Editing an antibody Fv against a Marinobacter GGDEF domain-containing protein

Target sequence: MSVIAIDFDHFKAVNDTHGHNVGDPVLVEVASVFRQFSRDRDLVARFGGEEFVILLPGADLAEAFGCAERIRNAVEAMIIDGGDGLAVQVTVSVGVAEVNPLLESVEGAVKRADRSLYEAKAGGRNRVCGYDVPAGKALPT

Starting Fv, with heavy (HC) and light (LC) chains each numbered sequentially: VH: QVQLKESGPGLVAPSQSLSITCTVSGFSLSDNAVNWIRQPPGKGLEWLGMILGFRVRIYNSALKSRLSITKDNSKSQVFLKMNSLQTDDTARYYCARSGVDRDSDLAFDYWGQGTLVTVSA VL: DIQMTQTTSSLSASLGDRVTISCRASHDVRGYLNWYQQKPDGTLKLLIYYADELESGVPSRFSGSGSGTDYSLTISNLEQEDVATYFCQQTGKYPWTFGGGTKLEIK

All structures and binding effects here were predicted from computer models of the interface, not measured.

1. The first candidate was HC L52->T + HC D103->S + HC L106->F + LC R30->G. The leucines had packed against target V33 and F37, HC D103 lay near target D40, and LC R30 touched target F65. When we introduced these edits, what we saw was far looser predicted binding. No reliable pose emerged, leaving the cause unclear.

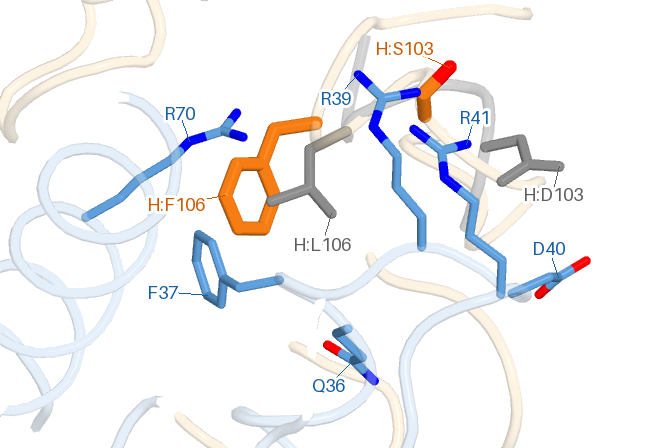
HC L106->F and HC D103->S on the earlier pose near target F37 and D40, with old side chains gray, new ones orange and target residues blue. The close-ups each come from a single predicted structure, whose polar contacts are dashed; a bond that most other predictions lack is treated as absent in the text.

2. Next came HC F54->D + HC Y59->A + HC L106->V + LC Y94->E. In that order, the old residues had contacted target E29, I79, F37 and a patch of F37, N73, A74 and A77. With these edits introduced, predicted affinity fell sharply, and the model could not settle on a pose. Putting a charge against that largely nonpolar patch was one plausible cost.

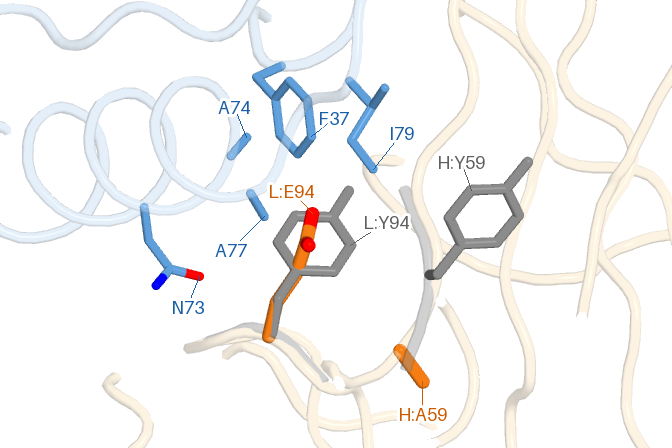
LC Y94->E and HC Y59->A on the earlier pose, with target F37, N73, A74, A77 and I79.

3. HC R55->Q + LC G92->S replaced a CDR-H2 arginine that lay against target E29 and hydrogen-bonded to D81, and a CDR-L3 glycine that grazed target R70. According to the prediction, this variant bound far worse than the current lead, still the starting design. Its placement was uncertain, but glutamine may have suited those acidic neighbors less than a long, positive side chain.

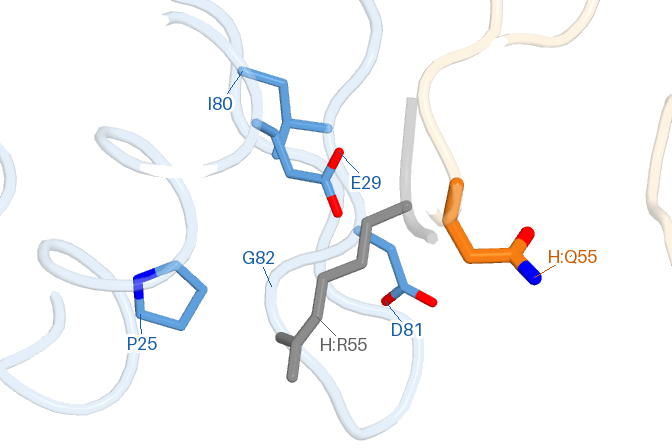
HC R55->Q with target P25, E29 and D81.

4. This candidate combined HC G53->I + HC R57->L + HC R102->Y + LC R30->W. HC G53 had skimmed target E29 and Q36, HC R57 shared a backbone hydrogen bond with target I79, HC R102 formed a salt bridge with target D40, and LC R30 touched target F65. The modelled result was much looser binding. Without a trustworthy pose, crowding by the bulky replacements remained only a guess.

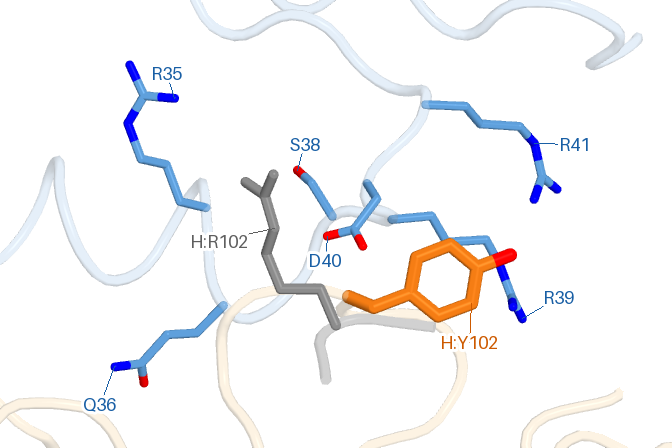
HC R102->Y on the earlier pose, with target R35, R39 and D40.

5. In HC R57->T + HC I58->L + HC L106->Y + LC H27->Y, the heavy-chain positions had contacted target I79, A77/M78 and F37, respectively, while LC H27 had no stable partner. With these edits introduced, computed affinity dropped steeply. Again, there was no dependable pose to explain why.

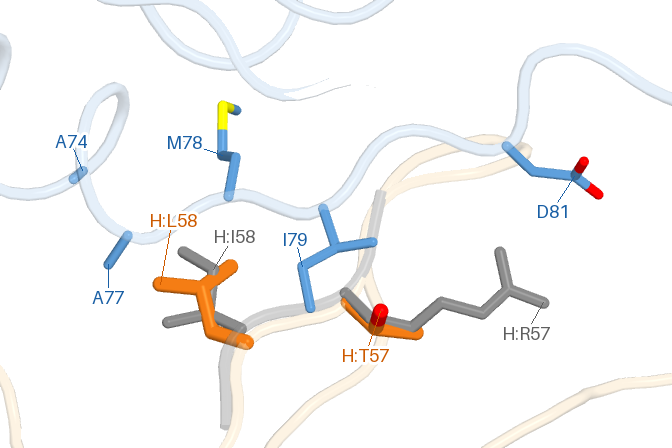
HC I58->L and HC R57->T with target A77, M78 and I79.

6. HC F54->E + HC R102->S changed a residue whose backbone bonded to target E29, and the CDR-H3 arginine that paired with target D40 but also pressed near positively charged R35. The variant was predicted to bind far better and became the current lead. HC E54 kept the backbone bond, HC S102 only brushed D40, HC R55 gained a backbone bond to E29, and LC Y32 gained contacts with target G66 and C67. Relief from crowding and repulsion near R35 may have outweighed the lost salt bridge, though neither edit was tested alone.

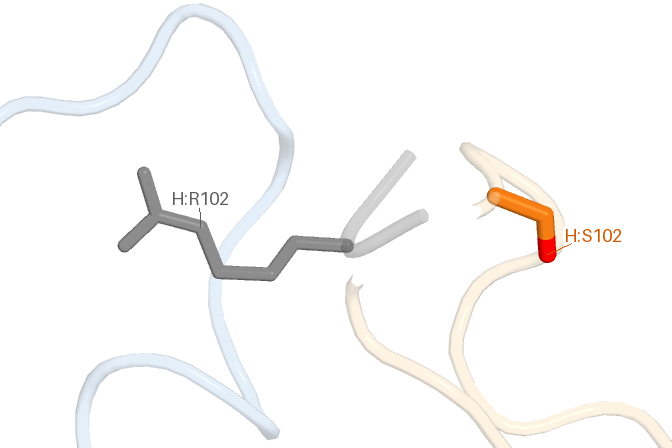
HC R102->S, with the old binder laid onto the new pose.

7. Next was HC Y59->F + HC D103->I + HC D105->Y. HC Y59 had rested on target I79, HC D103 lay near target D40, and HC D105 held target R70 through a salt bridge and a backbone bond. When we introduced them, predicted binding loosened. HC F59 still met I79 and HC I103 reached target Q36, but HC Y105 scarcely met R70, and light-chain contacts with target F65 to C67 disappeared. A weaker hold on R70 was a likely contributor.

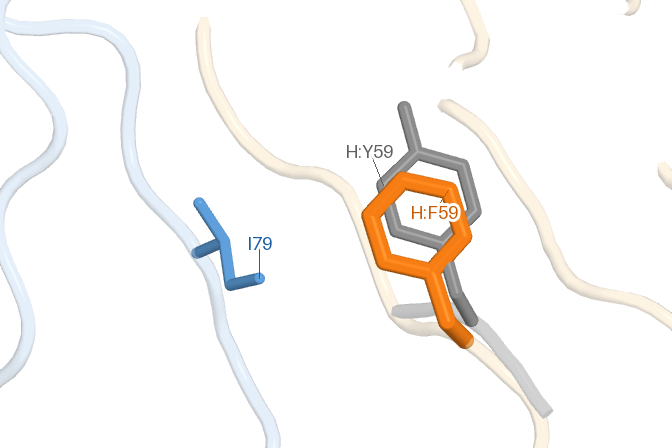
HC Y59->F with target I79.

8. LC Y32->F + LC G92->N + LC K93->L altered a CDR-L1 tyrosine touching target G66, C67 and R70, and two CDR-L3 residues that only grazed the target around N73. With these edits introduced, predicted affinity rose, and all three were carried forward. The pose shifted, costing some CDR-H2 contacts. LC F32 retained R70, LC N92 bonded to it through backbone, and LC L93 packed against target E69, R70 and N73. Leucine probably fitted the nonpolar stems of these helix side chains without bringing lysine's charge near R70.

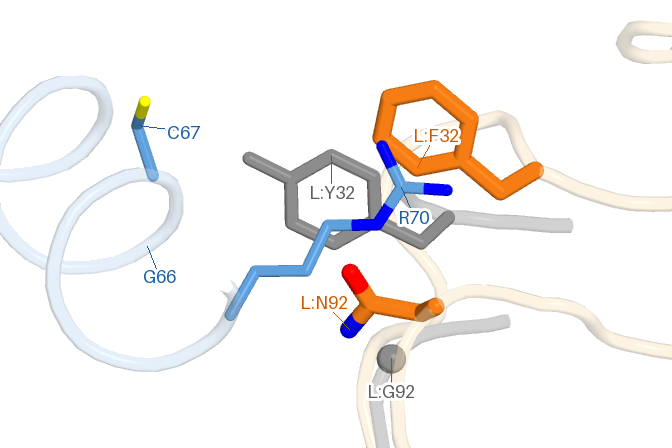
LC Y32->F and LC G92->N with target G66, C67 and R70.

9. HC L52->F + HC G99->S + LC L93->P changed two residues with little or no target contact, along with the leucine spanning target E69, R70 and N73. According to the prediction, this variant bound worse than the current lead. HC F52 reached target V33, HC S99 brushed target Q36, and HC D105 regained its salt bridge. However, LC P93 kept only N73, and LC N92 lost its bond to R70, suggesting that proline covered the helix poorly.

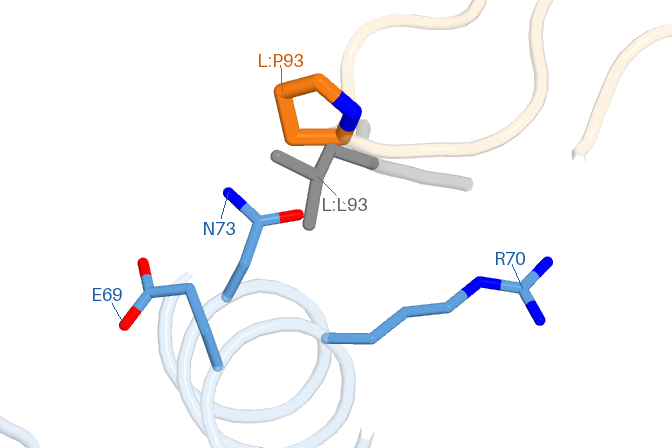
LC L93->P with target E69, R70 and N73.

10. In HC E54->Q + HC D103->E + HC S104->G + LC Y94->F, the old heavy-chain residues had made faint contact at most, while LC Y94 touched target N73, A74 and A77. Introducing these gave tighter predicted binding and a new lead. HC Q54 restored the backbone bond to target E29, HC E103 formed a salt bridge with target R41, HC G104 made a backbone bond to target R70, and LC F94 added packing on target F37. Glutamate's reach, glycine's flexibility and a less polar ring could each have helped.

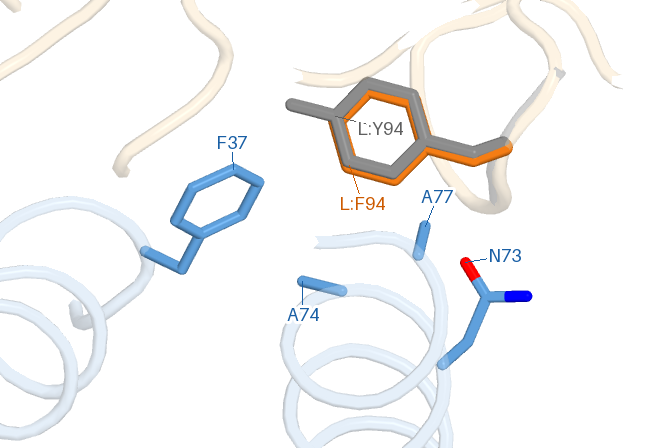
LC Y94->F with target F37, N73, A74 and A77.

11. This candidate was HC I58->M + HC D101->Y + HC E103->Y + LC R30->Y. In order, the old residues had packed on target A77/M78, grazed D40, paired with R41 and hydrogen-bonded to G66. With these edits introduced, modelled affinity fell. HC M58 kept its packing and HC Y101 brushed target Q36, while HC Y103 and LC Y30 offered only packing. The polar links to target R41 and G66 vanished, as did backbone bonds to E29 and D40, and these combined losses probably mattered.

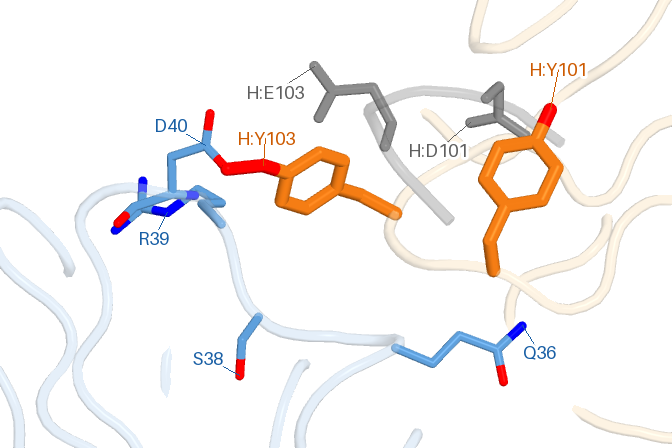
HC E103->Y and HC D101->Y near target Q36, S38, R39 and D40, with the old binder laid onto the new pose.

12. HC L52->M + HC R55->N + LC F32->L + LC L93->G replaced a marginal contact with target V33 and Q36, the arginine spanning target P25, E29 and D81, and two residues lying against target R70. The variant was predicted to bind worse than the current lead. HC M52 and LC L32 preserved their contacts. HC N55 still bonded to E29 and D81 but no longer packed on P25 or E29, and LC G93 merely grazed target N73. The shorter side chains apparently left too much surface uncovered.

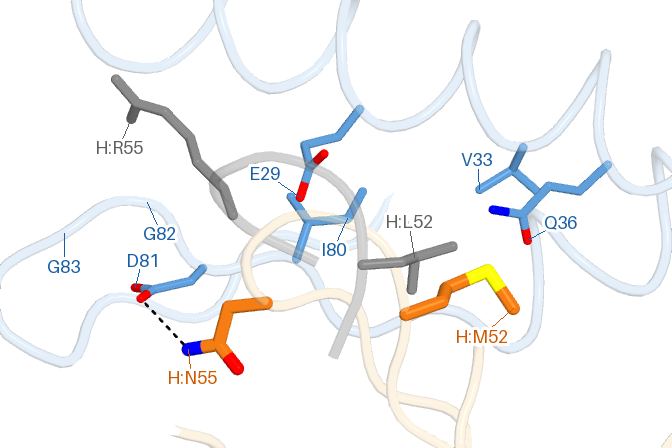
HC R55->N and HC L52->M with target E29, V33, Q36 and D81.

13. Next came HC N32->Y + HC Q54->E + HC S102->D. HC N32, in CDR-H1, had no lasting contact, and the others made backbone bonds to target E29 and D40. When we introduced these, predicted binding stayed about level, so the lead was retained. HC Y32 found no partner and both bonds survived, perhaps explaining why acidic side chains were tolerated beside acidic target residues.

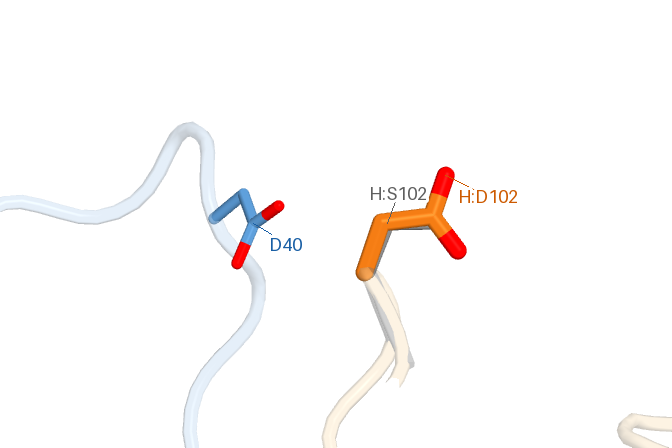
HC S102->D with target D40.

14. HC Q54->E + HC E103->Q + HC L106->F + LC F32->Y changed contacts with target E29, R41, F37 and R70, respectively. With these edits introduced, computed affinity held roughly steady, and the lead stayed. The R41 salt bridge and backbone bonds to E29 were lost, LC Y32 kept R70, and HC F106 covered target Q36 as well as F37. The added packing may have offset the losses.

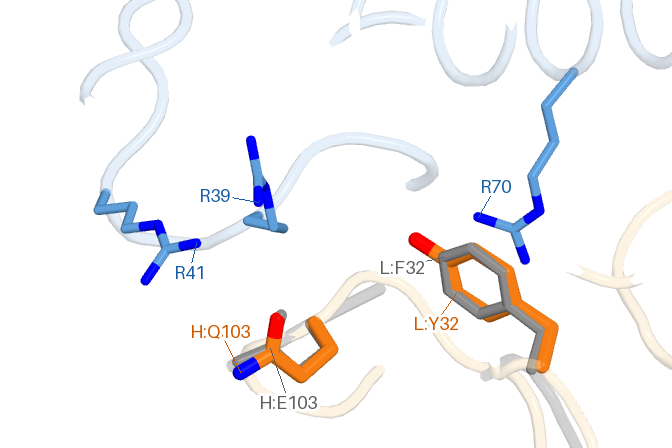
HC E103->Q and LC F32->Y with target R39, R41 and R70.

15. HC R55->P + LC F94->G + LC W96->H replaced the arginine spanning target P25, E29 and D81, and two aromatic residues resting on target F37. According to the prediction, this variant bound far worse than the current lead. HC P55 and LC H96 had no stable contacts, and LC G94 kept only its backbone bond to target N73. Proline cannot donate a backbone hydrogen bond and glycine has no ring to pack, so two anchors probably weakened together.

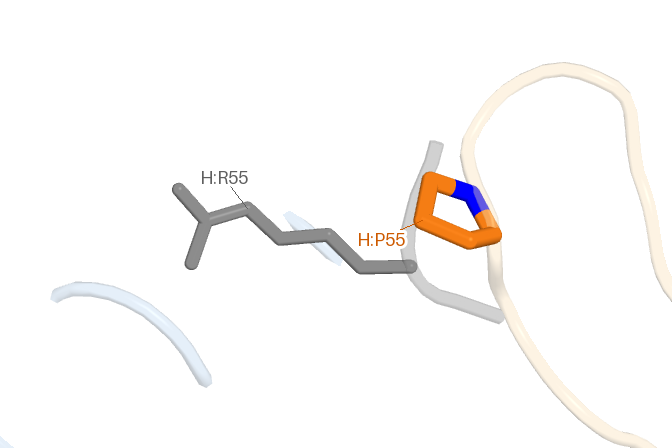
HC R55->P, with the old binder laid onto the new pose.

The best design was candidate 10, predicted to bind far better than the start, with a confidently modelled interface. It carried HC F54->Q + HC R102->S + HC D103->E + HC S104->G + LC Y32->F + LC G92->N + LC K93->L + LC Y94->F.

Final sequence: VH: QVQLKESGPGLVAPSQSLSITCTVSGFSLSDNAVNWIRQPPGKGLEWLGMILGQRVRIYNSALKSRLSITKDNSKSQVFLKMNSLQTDDTARYYCARSGVDSEGDLAFDYWGQGTLVTVSA VL: DIQMTQTTSSLSASLGDRVTISCRASHDVRGFLNWYQQKPDGTLKLLIYYADELESGVPSRFSGSGSGTDYSLTISNLEQEDVATYFCQQTNLFPWTFGGGTKLEIK

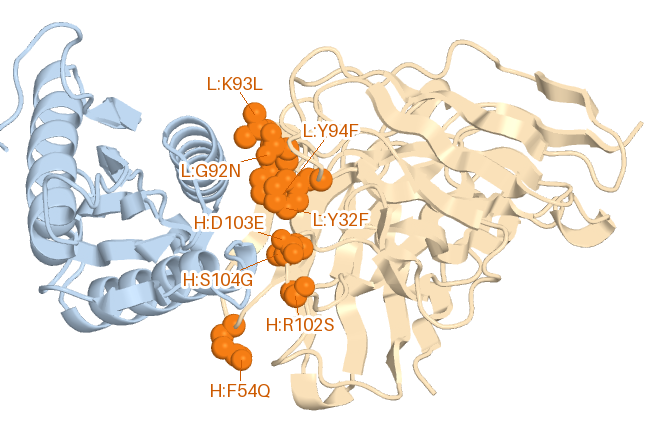
The final complex, with the target pale blue, the binder pale orange and side chains that differ from the start as orange spheres.

Although edits were only tested in groups, the predictions favored a recognizable pattern. The target's acidic E29 and D81 suited arginine at HC 55, with backbone pairing at HC 55 and 57 and nonpolar packing from HC 56, 58 and 59 along target A77 to I79. The patch around target F37, A74 and A77 suited an aromatic ring at LC 94, supported by LC W96 and leucine or phenylalanine at HC 106. Target R70 was best surrounded by backbone bonds from CDR-H3 and CDR-L3, a ring at LC 32 and leucine at LC 93. Near target D40, the predictions favored a small residue at HC 102, while the salt bridge from HC E103 to target R41 appeared dispensable. They argued against shortening HC R55, putting glycine or glutamate at LC 94, using glycine or proline at LC 93, and replacing HC D105 with a bulky ring.